Scientist: The surface this binder covers is a face of β-strands and adjoining loops on CyaY, an iron-sulfur cluster assembly protein from Alphaproteobacteria.

The target sequence is: MTIDESGFETLAEQWLERLSRALEAASDDIDVELLGGVLTAELEDGRTFVLNKHAPLRQLWLSSPLSGASHFDHAEGSWRSTRGGRDLASTLVEDFARAGIVLDLER

The starting design, a helical minibinder of 73 residues, is: SNEEERILFKQRYNILFMLVSNAFMDGEVDEEEIKEAKKYFSEEDLKEVAKKVAINTGKATPEEAFKFILSVQ

Predicted starting complex, target first:
Amino acid sequence: MTIDESGFETLAEQWLERLSRALEAASDDIDVELLGGVLTAELEDGRTFVLNKHAPLRQLWLSSPLSGASHFDHAEGSWRSTRGGRDLASTLVEDFARAGIVLDLER
Amino acid sequence: SNEEERILFKQRYNILFMLVSNAFMDGEVDEEEIKEAKKYFSEEDLKEVAKKVAINTGKATPEEAFKFILSVQ
């Protein structure tokens, strides 16, 4: 079941806010910023995750310095890969773990 | 307002950074989005994006990333 534009904006912003809090809780060494629908998480070595709202397609777009580009739409209560890959939460947990950061998105 | 302009500038900067990083990491070139985002930046801003892309990807020098950004017309 697809969401409309207003539902997309609400769910995406809530997810970005939850992620921001989880990143801040996970490490003092990550520079996390959420501005204008774009979340950035800069690691100590300068590599940066970017997750942004892409309103035209009602998607969240991720750039991970570990796994590259991924796009997600909202279906059945979660943000799922448009290309059959890992869902958004799994992608972030796994990629941050590769960077030595334990990310807890269950909170 | 000045605050709204600062937020918008930063949003566009981070989007351009993301798009160019993706191009070097996995070859996904969102040409129209890059063209639109880069309009709002001076040459010096684009050089700074290119430096961050080089650090972020490890797959381009700053000069290579800068030349790529300029090539998107």
């Amino acid at each position: 079941m697809t969401i409309d534009e207003s539902g997309f904006e609400t769910l995406a912003e809530q997810w970005l806010e939850r992620l921001s809090r989880a990143l801040e809780a996970a490490s003092d060494d990550i520079d996390v910023e959420l501005l204008g629908g774009v979340l950035t998480a800069e690691l100590e070595d300068g590599r940066t995750f970017v997750l942004n709202k892409h309103a035209p397609l009602r998607q969240l777009w991720l750039s991970s310095p570990l796994s590259g580009a991924s796009h997600f739409d909202h279906a059945e209560g979660s943000w799922r890969s448009t290309r059959g890959g890992r869902d958004l939460a799994s992608t972030l947990v796994e990629d941050f773990a590769r960077a030595g950061i334990v990310l807890d998105l269950e909170r | 307002s000045n605050e709204e302009e600062r937020i918008l500038f930063k949003q566009r900067y981070n989007i351009l950074f993301m798009l160019v990083s993706n191009a070097f990491m996995d070859g996904e070139v969102d040409e129209e989005e890059i063209k639109e985002a880069k309009k709002y930046f001076s040459e010096e801003d684009l050089k700074e994006v290119a430096k961050k892309v080089a650090i972020n990807t490890g797959k381009a020098t700053p000069e290579e990333a800068f030349k790529f950004i300029l090539s998107v017309q």

Colleague: Every structure and outcome we discuss is a model's prediction, untested by experiment. Each variant is built on the current lead and compared with it, beginning with the starting design.

Scientist: The binder's N14, in helix 1, rests on target T40, and its K52, in helix 3, forms a salt bridge with target E42. True or false: with N14->H and K52->A, predicted binding weakens.

Colleague: True, and by a lot. H14 still meets target T40, but A52 has no lasting contact. Losing the charge pair is a plausible cause, though the bulkier histidine may share the blame.

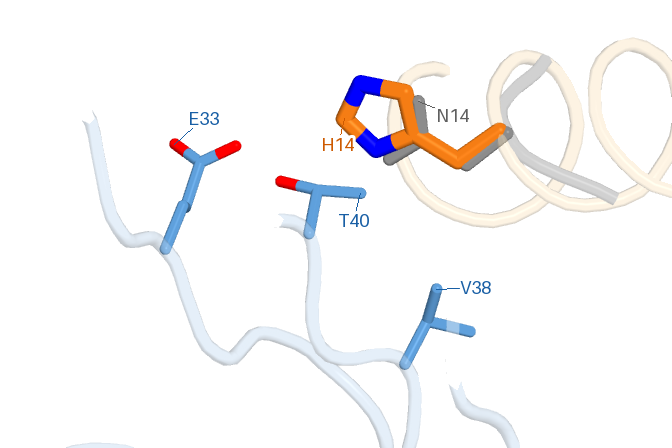
N14->H near target E33, V38 and T40, with the old side chain gray, the new one orange and target residues blue. Here and below, any dashes link polar atoms that lie close in one sampled model; the discussion ignores those that don't recur across predictions.

Scientist: The binder's I15, in helix 1, lies against target V38. What happens to binding with I15->A?

Colleague: It is predicted to decrease. A15 loses hold of the target, and the neighboring N14 shifts from target T40 to V38. A methyl group is probably too short to cover that nonpolar spot.

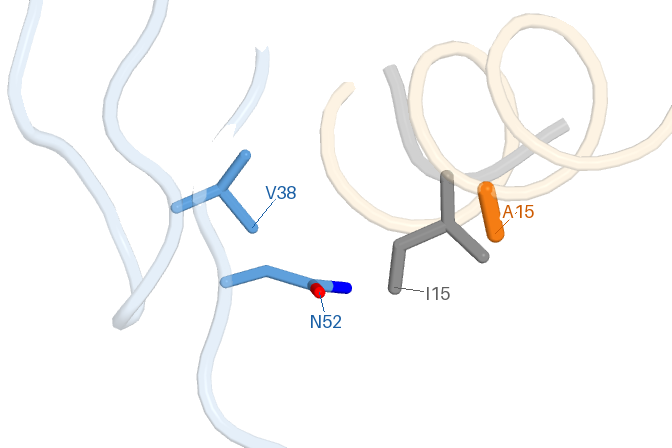
I15->A beside target V38 and N52.

Scientist: Binder K10, in helix 1, pairs with target E33 and leans on L35, while binder loop residue E28 pairs with target R83. Verdict on K10->L with E28->A?

Colleague: Strongly detrimental to predicted binding. L10 only grazes target L35, and A28 has no stable partner. The lost salt bridges likely explain the drop, though their shares can't be separated.

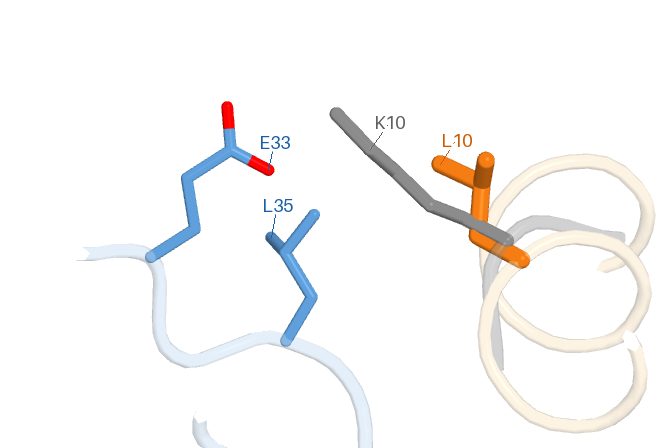
K10->L beside target E33 and L35.

Scientist: Binder F17, in helix 1, covers target T48 and V50, and binder N56, in helix 3, hydrogen-bonds to the T48 backbone. Is F17->L with N56->Q an improvement?

Colleague: No, it's modelled as a large step backward. Q56 keeps the backbone bond and lies against target R47 and T48, but L17 loses its footing. That suggests leucine can't match the aromatic ring's reach across the strands, although neither replacement is tried alone.

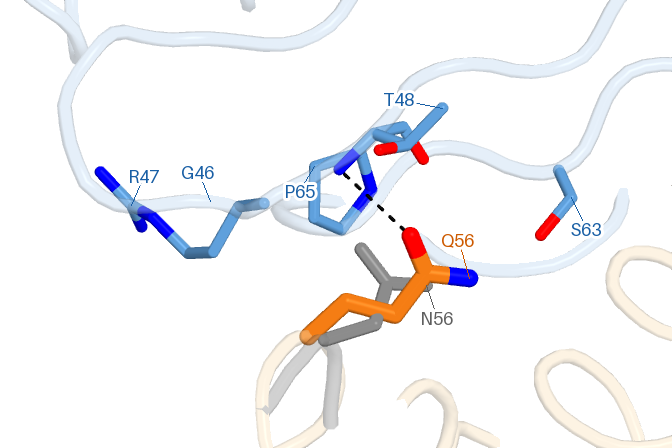
N56->Q with target G46, R47, T48, S63 and P65.

Scientist: Neither the binder's F41, in a loop, nor its A50, in helix 3, holds a contact with the target. What's the binding verdict on F41->L with A50->G?

Colleague: Favorable: stronger predicted binding, so this becomes the current lead. The new residues don't engage the target either, but binder I15 now reaches target N52, and binder M18 and L19 reach target W61. The replacements may act indirectly, letting helix 1 settle differently on the sheet.

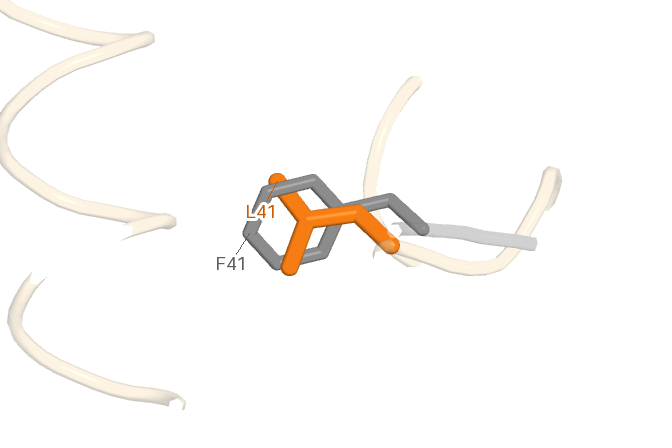
F41->L, with no target residue near enough to be drawn.

Scientist: In that lead, binder loop residue D30 sits against target W61. True or false: with D30->H, the binder no longer binds as well.

Colleague: False; it is predicted to bind better, and H30 is carried forward. It stays against target W61, while binder N22 gains a hydrogen bond to the backbone of target L62. An imidazole ring probably suits the tryptophan better than a charged carboxylate does.

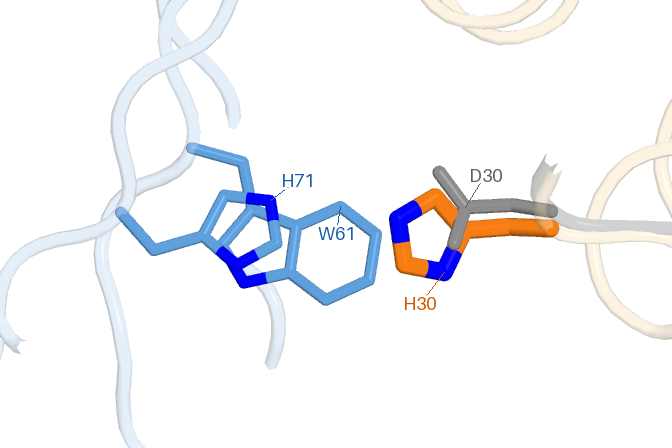
D30->H beside target W61 and H71.

Scientist: In binder helix 1, I7 touches target L35, M25 touches target G68, and N22 hydrogen-bonds to target S63 and the L62 backbone. Binder loop residue D26 bonds to the backbone of target A69. What happens with I7->V, N22->T, M25->F and D26->E together?

Colleague: Predicted binding stays about level, so the current lead stands. V7 keeps target L35, and F25 spreads over target S64, P65 and G68. T22 and E26 remain near target A69 but lose the hydrogen bonds. The broader aromatic contact may offset those polar losses.

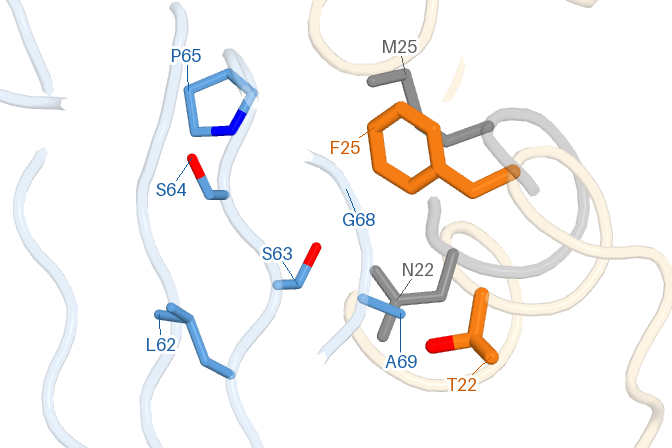
M25->F and N22->T with target L62, S63, S64, P65, G68 and A69.

Scientist: Binder E28 now hydrogen-bonds to target H71 besides pairing with R83. The binder's N2 in helix 1, K39 in helix 2 and S42 in a loop have no regular target partners. Verdict on N2->S, E28->D, K39->G and S42->T?

Colleague: Beneficial for predicted binding, and all four enter the current lead. D28 keeps the links to target H71 and R83 and also nestles against A69, while the other three stay off the interface. The shorter acid may fit more snugly, but it can't be given the credit on its own.

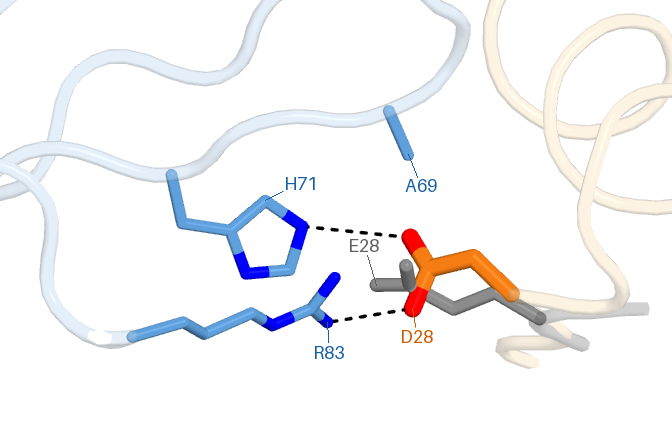
E28->D with target A69, H71 and R83.

Scientist: The binder's own E33, in helix 2, rests on target H54. Is E33->K an improvement over the current lead?

Colleague: No, it's a predicted step backward. K33 still meets target H54, but hydrogen bonds from binder N22 to target L62 and from binder D28 to target H71 disappear. Reversing the charge may unsettle the nearby binder loop.

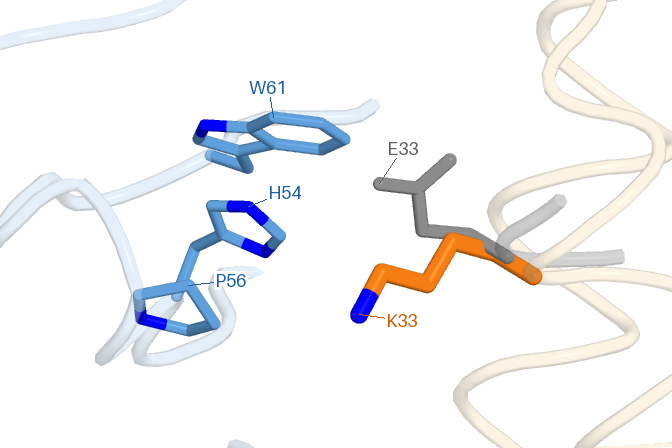
Binder E33->K with target H54, P56 and W61.

Scientist: Binder K10 still pairs with target E33, and next to it Q11 bonds to the backbone of target G36. What's the binding verdict on K10->L with Q11->N?

Colleague: Unfavorable: weaker binding is expected. N11 preserves the backbone bond and touches target V38, whereas L10 gives up the salt bridge and only brushes target L35. Both variants carrying L10 fare worse, which points toward the lysine's charge without isolating it.

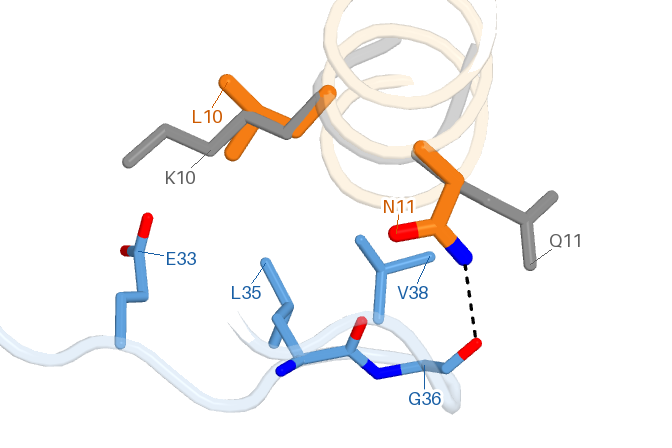
Q11->N and K10->L with target E33, L35, G36 and V38.

Scientist: Binder L19, in helix 1, touches target W61, and binder E33 touches target H54. The binder's N22 and D26 hydrogen-bond along target L62, S63 and A69. True or false: L19->I, N22->R, D26->S and E33->L together weaken binding.

Colleague: True, predicted binding is far weaker. I19 and L33 both meet target W61, and R22 stretches to bond with target H71, which binder D28 lets go. The original hydrogen bonds of positions 22 and 26 vanish. Disruption of that polar network probably outweighs the new contacts.

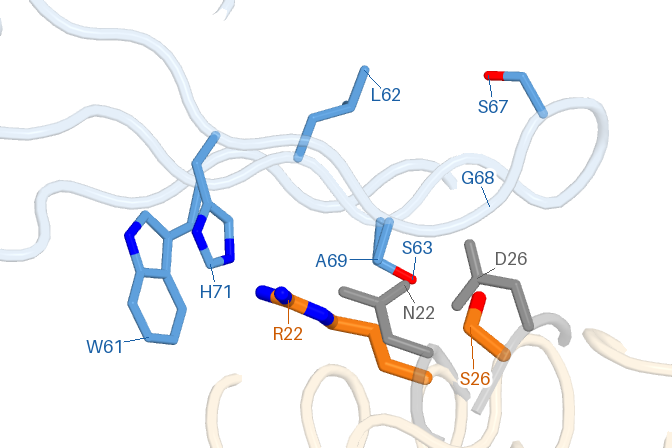
N22->R and D26->S with target W61, L62, S63, S67, G68, A69 and H71.

Scientist: Binder D28 engages target A69, H71 and R83, with binder E33 on target H54. What happens to binding with D28->E and E33->Y?

Colleague: It is computed to stay about the same, and the current lead is kept. E28 holds target H71 and R83 but leaves A69. Y33 hydrogen-bonds to target H54 and lies against both it and W61. A gain from the tyrosine could be balancing a loss from the longer acid.

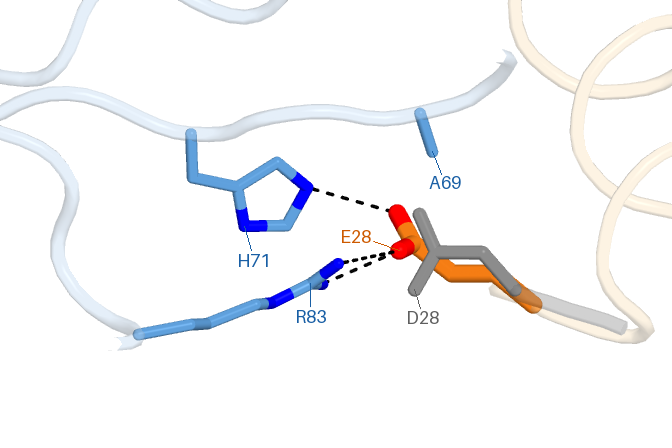
D28->E with target A69, H71 and R83.

Scientist: Verdict on N14->A with D28->E, changing the binder residues that rest on target T40 and on the A69, H71 and R83 patch?

Colleague: Detrimental, according to the prediction. A14 only skims target V38, T40 and V50, and E28 retains just the salt bridge to target R83. Alanine may leave a gap over the sheet, and the glutamate's poorer fit could add to the cost.

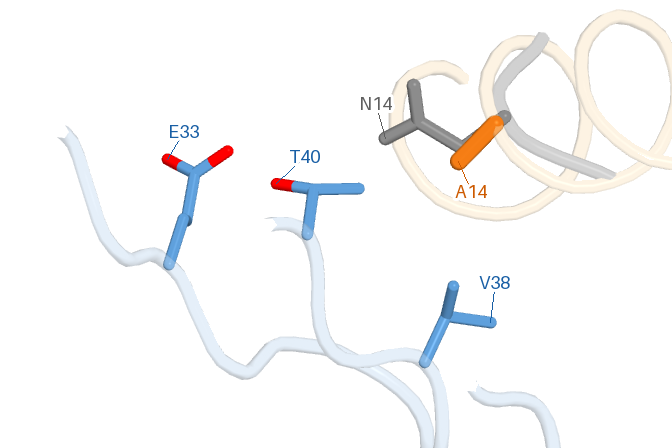
N14->A with target E33, V38 and T40.

Scientist: Binder D26 bonds to the backbone of target A69. Is D26->T alone an improvement?

Colleague: No, modelled binding falls. T26 hardly reaches target A69, binder D28 loses target A69 and H71, and binder E33 loses target H54. The aspartate's hydrogen bond seems to hold this loop in position for its neighbors.

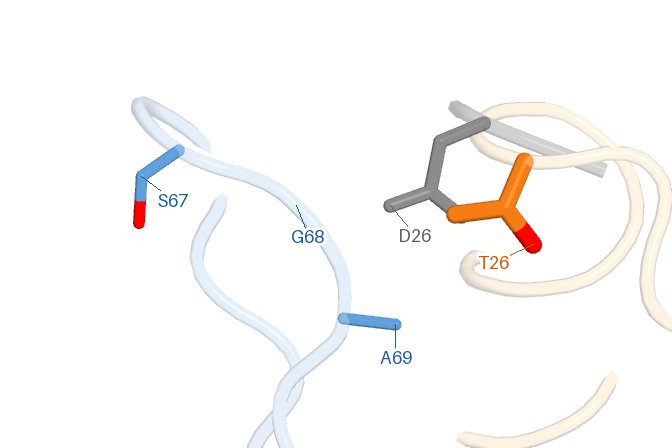
D26->T beside target S67, G68 and A69.

Scientist: Binder I7 touches target L35, I15 covers target V38 and N52, F17 covers target T48 and V50, and H30 meets target W61. What's the binding verdict on I7->Y, I15->W, F17->Q and H30->R?

Colleague: Very unfavorable: much weaker predicted binding. Y7 adds a bond to the backbone of target G36, but W15 and Q17 make only glancing contact. R30, still on target W61, brings its positive charge near target R83. Poorer nonpolar contact and charge repulsion could both contribute.

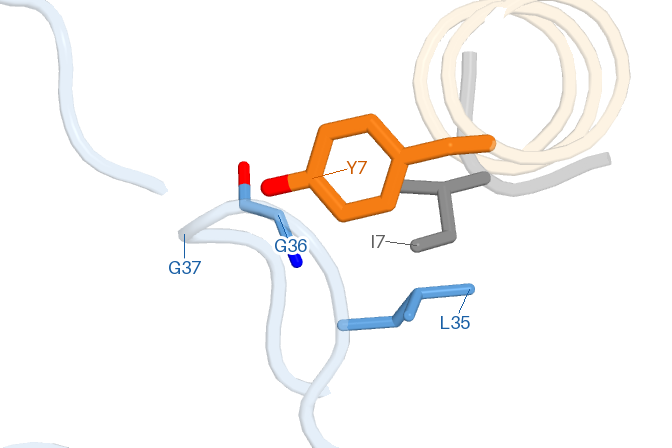
I7->Y beside target L35, G36 and G37.

Scientist: Binder S21, in helix 1, only just reaches target S63. True or false: with S21->M, the binder binds less well than the current lead.

Colleague: True, far less well in the prediction. M21 gains contact with target S63, S64 and P65, yet binder N22 loses its bond to target L62, and binder D28 loses target A69 and H71. The larger side chain may act as a wedge, displacing more valuable interactions.

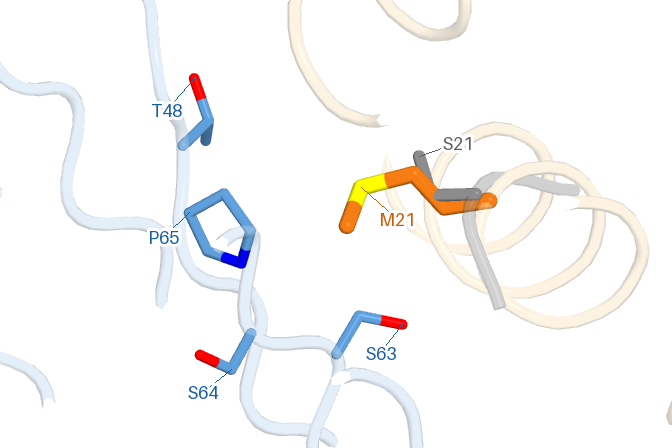
S21->M with target T48, S63, S64 and P65.

Scientist: Binder N22 hydrogen-bonds to target S63 and the L62 backbone. What happens with N22->L by itself?

Colleague: Binding is expected to decrease. L22 lies against target W61, S63 and A69, but its side chain cannot hydrogen-bond. Since leucine is roughly the size of asparagine, the polar amide is probably what this site favors.

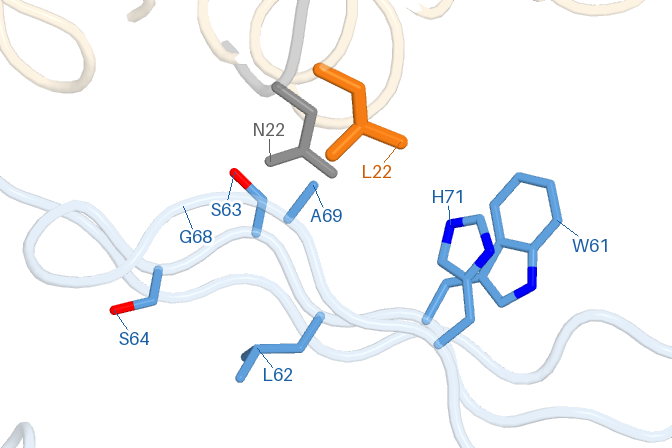
N22->L with target W61, L62, S63, S64, G68, A69 and H71.

Scientist: Binder I15 sits on target V38 and N52, and binder D28 engages target A69, H71 and R83. Verdict on I15->T with D28->Q?

Colleague: Detrimental to computed binding. T15 hydrogen-bonds to target N52 but leaves V38. Neutral Q28 keeps only a faint contact with target R83, and binder D26 loses its bond to target A69. The new hydrogen bond apparently can't repay the lost nonpolar contact and charge pairing.

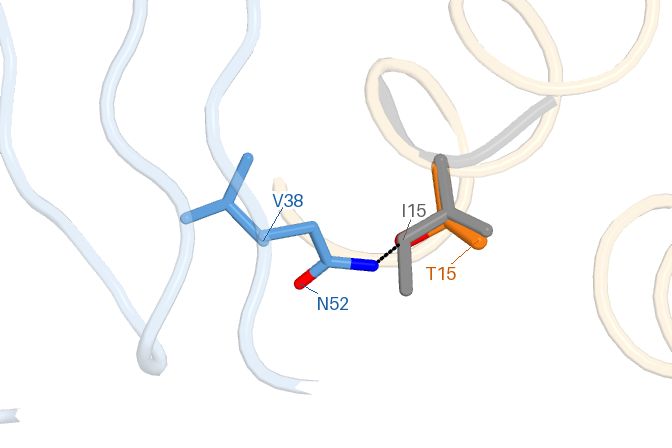
I15->T beside target V38 and N52.

Scientist: Which design comes out best overall?

Colleague: The one carrying N2->S, E28->D, D30->H, K39->G, F41->L, S42->T and A50->G. It is predicted to bind far better than the starting design, and its interface is modelled with confidence.

Its sequence is: SSEEERILFKQRYNILFMLVSNAFMDGDVHEEEIKEAKGYLTEEDLKEVGKKVAINTGKATPEEAFKFILSVQ

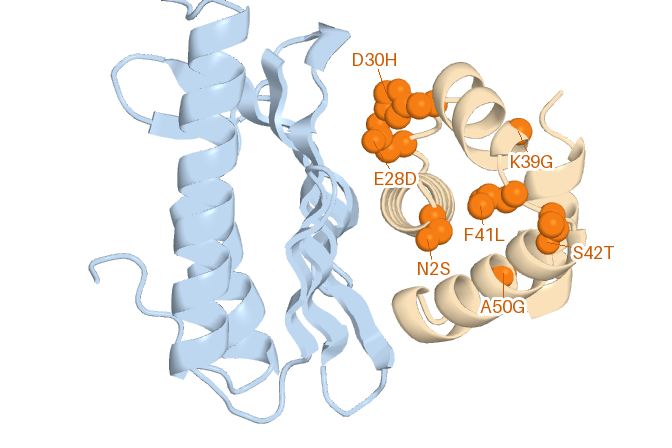
The whole final complex, with the target pale blue, the binder pale orange and side chains that differ from the start as orange spheres.

Scientist: So what does this target want from a binder?

Colleague: The predictions favor a helix that lays nonpolar side chains across the sheet: binder I15 on target V38 and N52, F17 on target T48 and V50, and M18 and L19 around target W61. Beside that tryptophan, histidine does better than aspartate at binder position 30.

They also favor short, well-placed polar groups: an amide at binder 22 for target L62 and S63, aspartate at 26 for the target A69 backbone, and an acid at 28 for target H71 and R83. Binder lysines 10 and 52 appear useful opposite target E33 and E42, though that evidence comes from combined replacements. Positions away from the interface can matter as well.

The predictions argue against alanine at binder 15, bulk at 21, a nonpolar side chain at 22 and a positive charge at 33. Added contact tends not to pay here when it displaces the hydrogen bonds made by binder residues 22, 26 and 28.